The target is a YlxR domain-containing protein from Actinomycetes, and the sequence used here may be a single domain of it. Its binding site combines β-strands with neighbouring helices and loops, presenting both hydrophobic and charged side chains. The binder is a 125-residue nanobody, numbered sequentially along its chain and not by an antibody scheme. All structures and effects on binding described here are computed, not measured.

Target sequence: MARRALPERTCVGCRKRAPASELLRIVAFGDGAGHFSLRPDAARRLPGRGANMHPDPACFAQAVRRRAFGRALRIAGIIDHGVLAEHVDAPTPTTGQPDRSRVASKVGRPT

Starting design: EVQLVESGGGLVQPGGSLRLSCAASGFSIEYFSMAWFRQAPGKEREGVSGINDGGEYTYYADSVKGRFTISSDNAKNTVYLQMNSLRPEDTAVYYCARLVFFKASGVTDKDAPYWGKGTLVTVSS

Folding the sequences together gives this model.
């Protein structure tokens, strides 16, 4: 039997289409009181509606700024981005602060 | 590296006010939920207040509701705790923490892998 190929999906950050294999699937985990945590679903096994996004900081930041996760996941309420932000190494502020990239700020670098 | 530096603690009389600050570095608070915890001498650490990464939603422990206000300033990457109508039972070391997940029902130290070193608040006549 032929296995179905993963179709193209739209990245909720940059809005470009890409094969699903290149995108991180994201689902919402709710507490039943209108609060949701965004969770990465790398294996594409978690139930429910998903959103897709390039697994990089720029697409994550764009999606947050545009409030794209709520629309893509069809959820209303409080959306907590912290778990996903850590997963994709969300951008850090650098303006007006000491240059942390030159001090042991590289500890815990994702690779 | 993630760092949290609390300030603004001190000695204050009952009924007085203090504002605590938590300067964050190594991450942007606009993407993470944040909380204040406190630990009085001989007591377990307890959640005091939390704020979600958008700053739109807050949690307060019943013991501080109406007296404490949490807020954030993304441009300064800083979280605040305004403490009014202080009581002797508010005496504690106050810690700023970054949460893994914001919960409307409360904040717990199991969801807070990063902590500051604390700032002491003493409420005494």
């Amino acid at each position: 039997m032929a296995r179905r190929a993963l179709p193209e999906r739209t990245c909720v950050g940059c809005r470009k289409r890409a094969p699903a294999s290149e995108l991180l699937r994201i689902v919402a985990f709710g507490d039943g009181a209108g609060h949701f945590s965004l969770r990465p679903d790398a294996a594409r096994r978690l139930p429910g509606r998903g959103a897709n996004m390039h697994p990089d900081p720029a697409c994550f930041a764009q999606a947050v700024r545009r409030r794209a996760f709520g629309r893509a996941l069809r959820i209303a309420g409080i959306i907590d981005h912290g778990v996903l932000a850590e997963h994709v190494d969300a951008p850090t502020p650098t303006t007006g602060q000491p240059d942390r990239s030159r001090v042991a700020s590289k500890v815990g670098r994702p690779t | 590296e993630v760092q949290l530096v609390e300030s603004g603690g001190g000695l204050v009389q009952p009924g007085g006010s203090l504002r605590l600050s938590c300067a964050a570095s190594g991450f942007s608070i606009e993407y993470f939920s944040m909380a204040w915890f406190r630990q009085a001498p001989g007591k377990e650490r307890e959640g005091v207040s939390g704020i979600n990464d958008g700053g739109e939603y807050t949690y307060y422990a019943d013991s501080v509701k109406g007296r404490f206000t949490i807020s954030s300033d993304n441009a300064k990457n800083t979280v605040y705790l305004q403490m009014n109508s202080l009581r002797p039972e508010d005496t504690a070391v106050y810690y700023c923490a970054r949460l893994v997940f914001f919960k409307a029902s409360g904040v717990t130290d199991k969801d807070a892998p990063y902590w500051g070193k604390g700032t002491l608040v003493t409420v005494s006549s």

In the starting model, CDR1 places Tyr31 against the target's Phe60, Val64 and Ala90, and Phe32 against its Gly82, Ala85 and Glu86. The target's Asp80 is hydrogen-bonded to the binder's Ser33 and to the backbone of Phe102. From CDR2, Asp53 engages the target's His81, while Arg98 of CDR3 forms a salt bridge with the target's Glu86. This design is the current lead until a variant surpasses it, and every substitution is made in the binder.

## Variant 1: positions 33 and 52

Carrying S33F and N52D, the binder is predicted to bind far worse than the current lead. In the lead, Ser33 of CDR1 hydrogen-bonds to the target's Asp80, and Asn52 of CDR2 only grazes the target's Ile78. The variant cannot be placed on the target with confidence. Phenylalanine replaces a small hydroxyl-bearing side chain with a bulky ring, and aspartate adds negative charge near an acidic residue. Either could be responsible, and neither is kept.

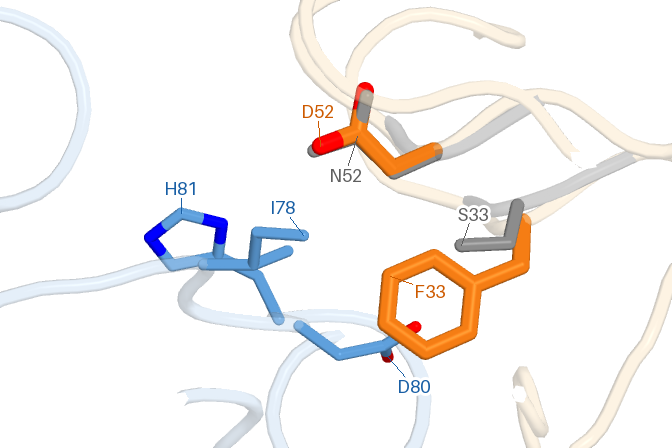
The S33F and N52D variant near the target's Ile78, Asp80 and His81, with old side chains in gray, new ones in orange and target residues in blue. Each close-up shows one of several predicted models, with close polar atoms joined by dashes; some don't hold up in repeat predictions, and the text doesn't count them.

## Variant 2: position 102

Grafting F102N onto the current lead is predicted to loosen its grip greatly. Phe102 in CDR3 hydrogen-bonds to the target's Asp80 through its backbone, and with asparagine no reliable complex emerges. Since asparagine has the same backbone groups, the ring may be needed to hold the loop in a shape that presents them. Phe102 stays.

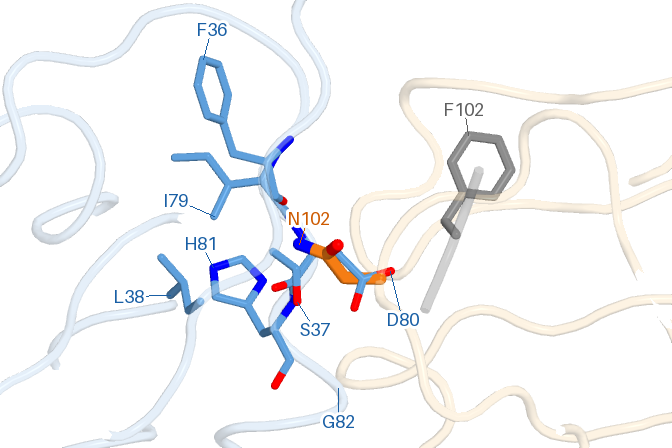
F102N beside the target's Phe36, Ser37, Ile79 and Asp80.

## Variant 3: positions 57 and 104

Against the current lead, Y57V with A104V is predicted to make a better binder. Val57 in CDR2 rests on the target's Ile78, as the tyrosine did, and Val104 in CDR3 brushes the target's His35 as lightly as the alanine. A compact aliphatic side chain is a reasonable partner for isoleucine, but the unchanged contacts neither explain the gain nor assign it to one substitution. Both are carried forward.

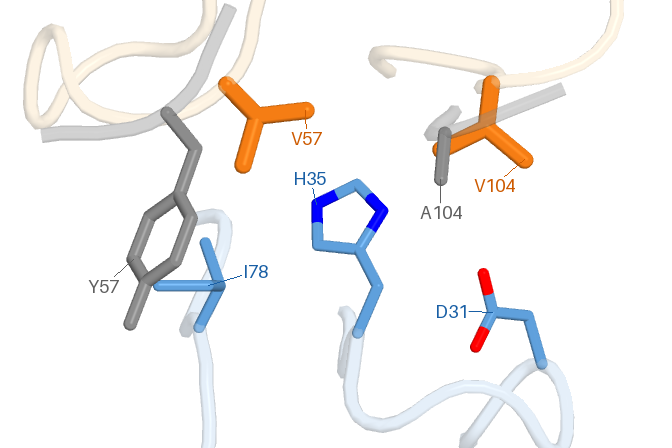
Y57V and A104V with the target's Asp31, His35 and Ile78.

## Variant 4: position 56

For E56D, the computed outcome is strongly negative for binding. Glu56 in CDR2 makes only glancing contact with the target's Ile78, yet the aspartate variant has no dependable bound pose. The charge is conserved and the side chain is just one methylene shorter, so reach may matter, although so light a contact does not account for the loss. The lead is unchanged.

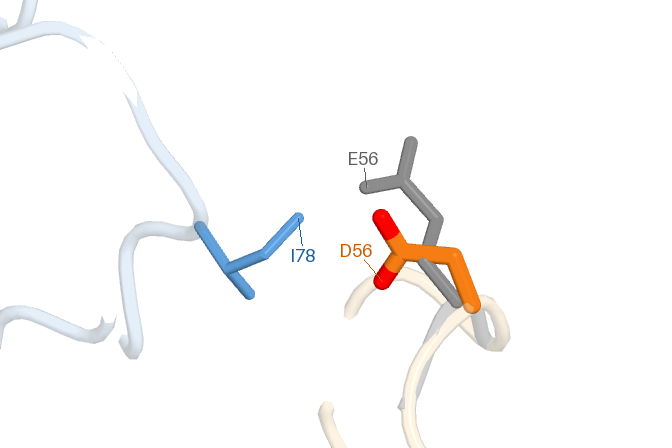
E56D next to the target's Ile78.

## Variant 5: position 56

With E56T, the binder is expected to bind worse than the current lead. Threonine loses the light touch on the target's Ile78 and finds no lasting contact in its place, and the binder shifts on the target. The penalty is milder than for aspartate, which suggests that negative charge alone is not what this position needs. Both replacements are shorter than glutamate, which is retained.

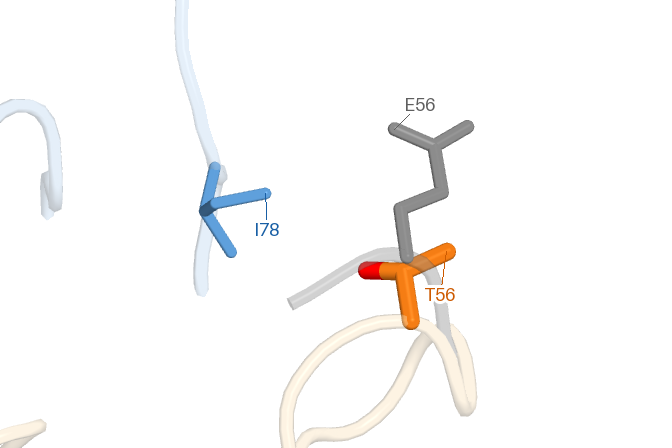
E56T next to the target's Ile78.

## Variant 6: position 101

Introducing F101W into the current lead improves its predicted grip. Phe101 in CDR3 lies against the target's Ser37 and Asp80, and tryptophan keeps both while extending to the target's Asp31. The larger indole ring probably covers more of this strand-and-loop surface without giving up the existing fit. This variant becomes the lead.

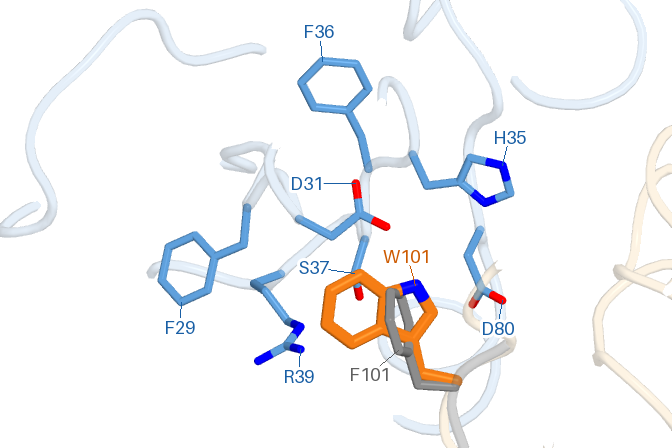
F101W among the target's Phe29, Asp31, Phe36, Ser37 and Asp80.

## Variant 7: positions 101 and 104

Relative to the current lead, W101L with V104A is predicted to leave a far poorer binder. In the lead, Trp101 spans the target's Asp31, Ser37 and Asp80, and Val104 now sits against the target's His35. With both side chains reduced, no confident placement is found. Leucine lacks the broad, flat face of an aromatic ring, which is a plausible cause, but this variant alone cannot separate the two substitutions. The pair is discarded.

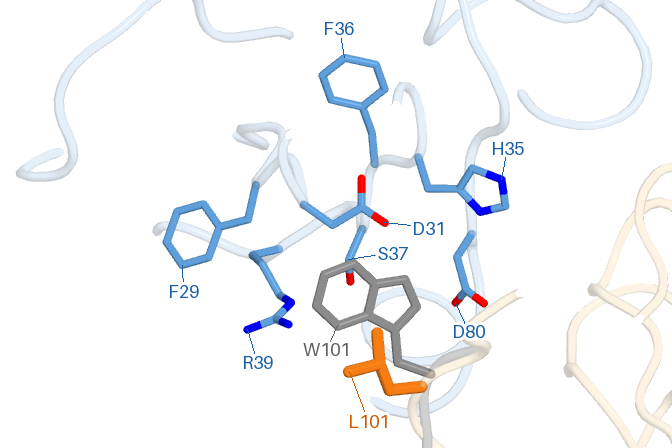
W101L among the target's Asp31, His35, Ser37 and Asp80.

## Variant 8: positions 30 and 102

The computed effect of E30Y with F102H is a large loss of binding. Glu30 in CDR1 has no persistent contact with the target, whereas Phe102 now leans on the target's His35 in addition to its backbone bond to Asp80. The variant yields no trustworthy pose. Histidine is smaller and more polar than phenylalanine, so the result is consistent with the earlier asparagine variant, though Tyr30 may also contribute. Neither is adopted.

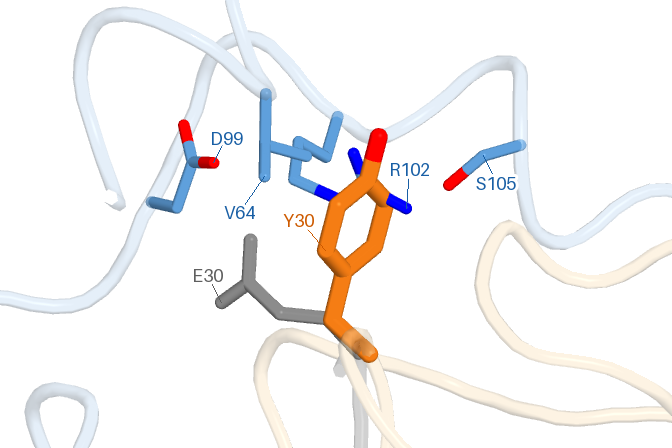
E30Y with the target's Val64, Asp99, Arg102 and Ser105.

## Variant 9: position 102

Carrying F102N, this time in the background of Val57, Trp101 and Val104, the binder is predicted to bind far worse than the current lead. Phe102 contacts the target's His35 and Asp80, while the asparagine variant again fails to settle into a credible complex. The gains made elsewhere do not compensate, which strengthens the inference that this position needs a large hydrophobic side chain. The lead stands.

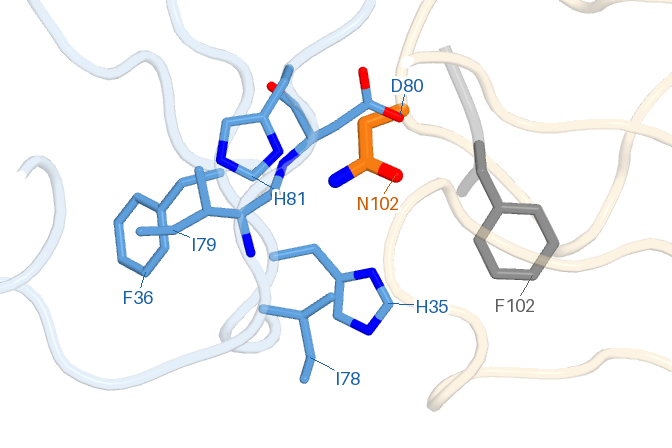
F102N beside the target's His35, Phe36, Ile78 and Asp80.

## Variant 10: position 104

Grafting V104A onto the current lead is predicted to tighten its grip greatly. Valine simply rests on the target's His35, whereas alanine keeps that contact and forms backbone hydrogen bonds to the target's Asp31 and His35. The pose shifts, bringing Trp101 onto the target's Gly30 and Phe36, and Asn52 onto its Ile78. In exchange, Asp53 no longer presses on the target's Asp80, nor Val57 on its His35.

Removing the branched side chain probably lets the CDR3 backbone approach closely enough to bond. Alanine made no such bonds in the starting design, so they seem to depend on the substitutions acquired since. The result also points to W101L as the damaging change in variant 7. Ala104 is restored in the new lead.

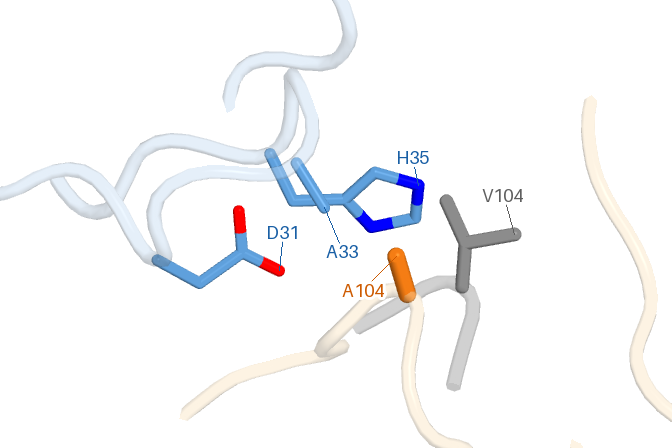
V104A with the target's Asp31, Ala33 and His35.

## Variant 11: positions 28 and 33

Against the current lead, S28N with S33K is expected to give a much poorer binder. In CDR1, Ser28 lies against the target's Pro93 and Ser33 hydrogen-bonds to its Asp80, but the variant has no well-defined position on the target. Lysine could in principle pair with Asp80, yet like the earlier phenylalanine it may be too large for the space. Because Ser33 is changed only alongside other residues, this reading is tentative. Both serines remain.

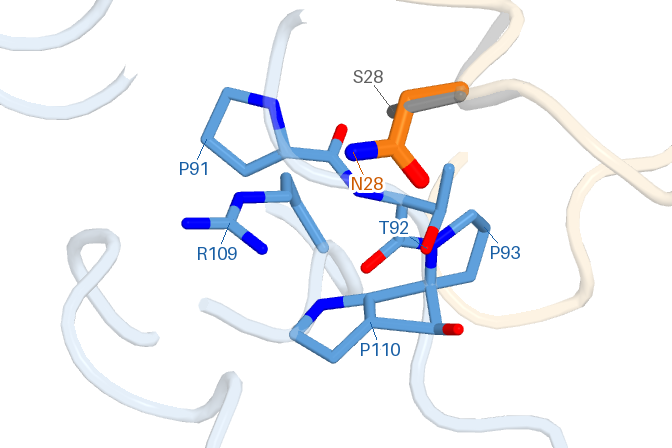
S28N near the target's Pro91, Thr92 and Pro93.

## Variant 12: positions 32 and 53

For F32W with D53N, the computed outcome is heavily unfavorable for binding. Trp32 keeps the target's Gly82 and Glu86 but exchanges Ala85 for Val83. Asn53 removes the like-charge pairing with the target's Asp80, yet loses the hydrogen bonds to the side chain and backbone of His81 and only skims residues 79 to 81. As the pose moves, the binder's Tyr31 trades the target's Ala90 for Ala85, and Ser28 and framework Asn77 leave the target's Pro93. An oversized ring, the lost hydrogen bonds or both may outweigh any relief of repulsion. Neither substitution is kept.

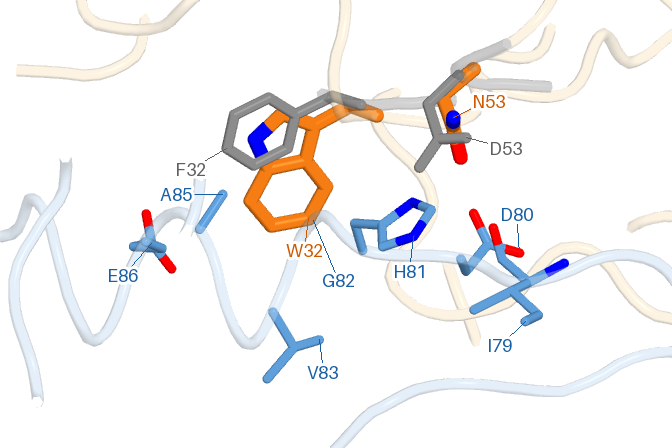
F32W and D53N along the target's Asp80, His81, Gly82, Ala85 and Glu86.

## Variant 13: position 32

With F32L, the binder is predicted to bind much worse than the current lead. Leucine retains the target's Gly82 but not Ala85 or Glu86. The binder shifts, so that Tyr31 loses its backbone hydrogen bond to Gly82, and Asn52 and Val57 come away from the target's Ile78. New contacts, including Tyr31 with the target's Ala61 and Phe102 with its Ile78, do not make up the difference. Phenylalanine appears to be the right size to lie along this helix and steady its neighbours, and it stays.

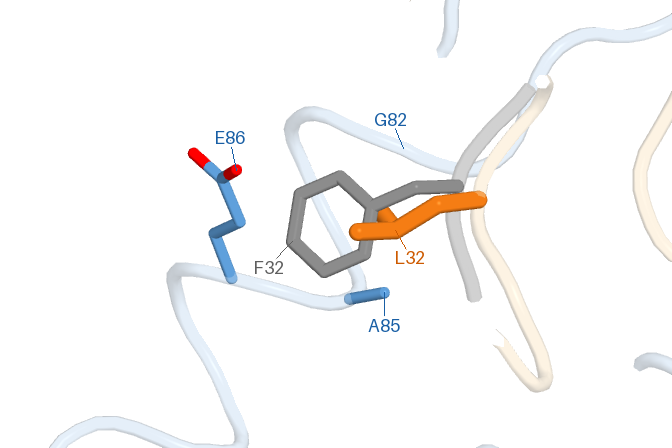
F32L against the target's Gly82, Ala85 and Glu86.

## Variant 14: position 31

Introducing Y31S into the current lead sharply weakens its predicted grip. Tyr31 in CDR1 covers the hydrophobic patch formed by the target's Phe60, Val64 and Ala90, and its backbone bonds to that of Gly82. With serine, no confident complex is obtained. Serine retains a hydroxyl but not the ring, suggesting that burial of this patch is what matters. Tyr31 is retained.

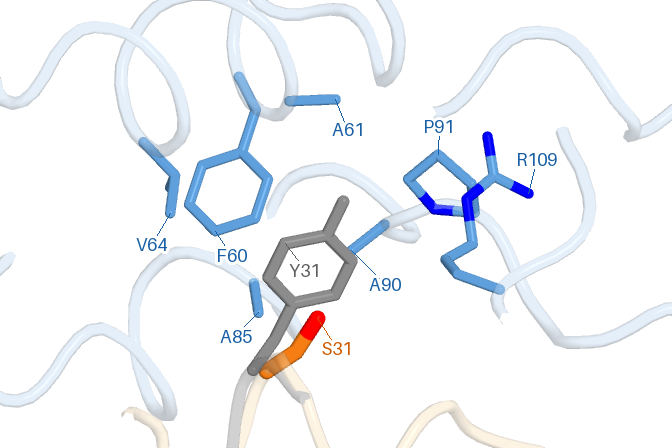
Y31S facing the target's Phe60, Val64, Ala85 and Ala90.

## Variant 15: position 103

Compared with the current lead, K103L is predicted to leave a far poorer binder. Lys103 in CDR3 only brushes the target's Asp31 and His35, and leucine makes no stable contact at all. In the shifted pose, Trp101 loses the target's Gly30 and Asp31 and Asn52 loses its Ile78, while Tyr31 gains its Ala61. The positive charge may help orient the loop toward Asp31, although lysine's slight contacts do not themselves explain so large an effect. The substitution is dropped.

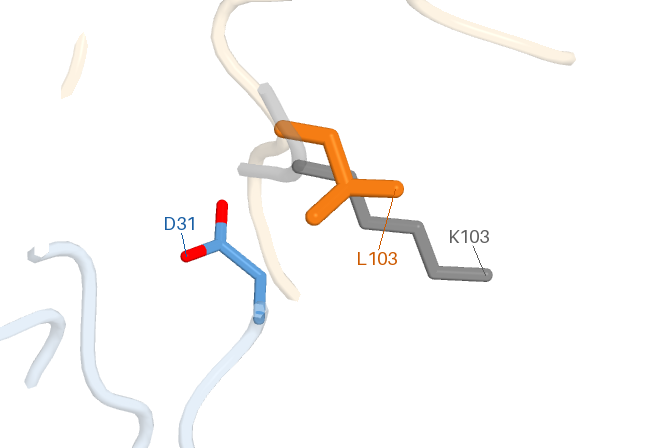
K103L near the target's Asp31.

## Variant 16: position 31

The computed effect of Y31A is strongly negative for binding. Tyrosine lies across the target's Phe60, Val64 and Ala90, and the alanine variant, like the serine one, cannot be placed reliably. A small side chain fares badly whether polar or nonpolar, which supports the inference that the patch needs bulk. The lead keeps Tyr31.

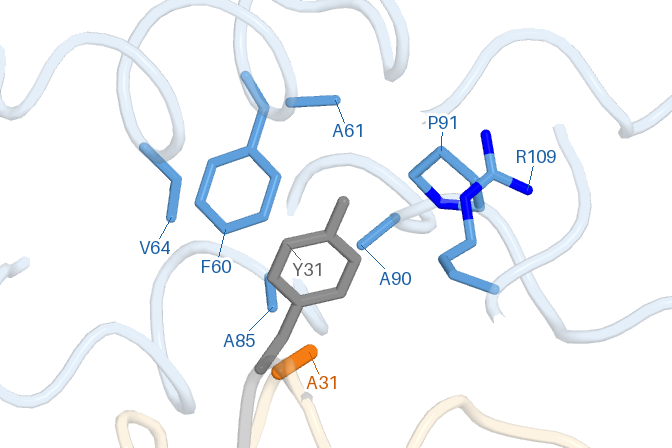
Y31A facing the target's Phe60, Val64, Ala85 and Ala90.

## The resulting design

The best design is variant 10, which differs from the start only by Y57V and F101W. It is predicted to bind far better than the starting design, and its interface is modelled with confidence.

Final design: EVQLVESGGGLVQPGGSLRLSCAASGFSIEYFSMAWFRQAPGKEREGVSGINDGGEVTYYADSVKGRFTISSDNAKNTVYLQMNSLRPEDTAVYYCARLVWFKASGVTDKDAPYWGKGTLVTVSS

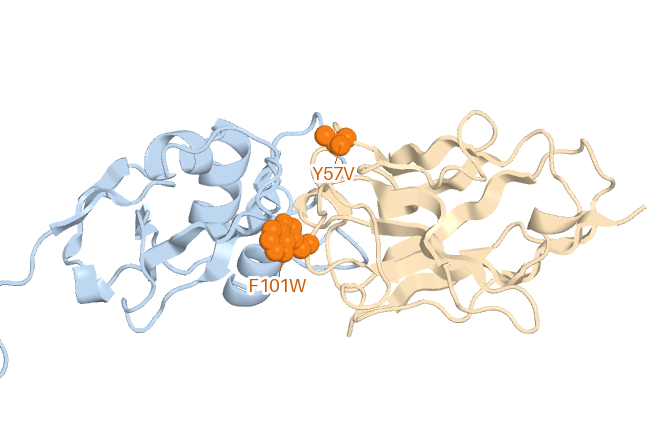
The whole final complex, with the target in pale blue, the binder in pale orange and the side chains that differ from the start as orange spheres.

The predictions favor a binder anchored by aromatic residues on two parts of the site. On the helical side, Tyr31 covers the target's Phe60, Val64 and Ala90, and Phe32 lies along its Gly82, Ala85 and Glu86. On the strand side, Trp101 spreads over the target's residues 29 to 31, Phe36, Ser37 and Asp80, while Phe102 rests on its His35 and makes backbone bonds to His35 and Asp80. Position 104 does best with a small alanine, whose backbone reaches the target's Asp31 and His35, and valine suffices at position 57 to cover the target's Ile78.

Polar contacts surround these anchors. The binder's Ser33 bonds to the target's Asp80, Asp53 to His81, and Arg98 and Tyr114 to Glu86. In the final model, Glu56 forms a salt bridge with the target's Arg67, which may explain the preference for its long side chain.

The predictions weigh against smaller or non-aromatic residues at binder positions 31, 32, 101 and 102, valine at 104 alongside Trp101, shorter side chains at 56, and leucine in place of Lys103. Less certainly, since these changes come only in pairs, they also disfavor enlarging Ser33 or Phe32 and neutralizing Asp53.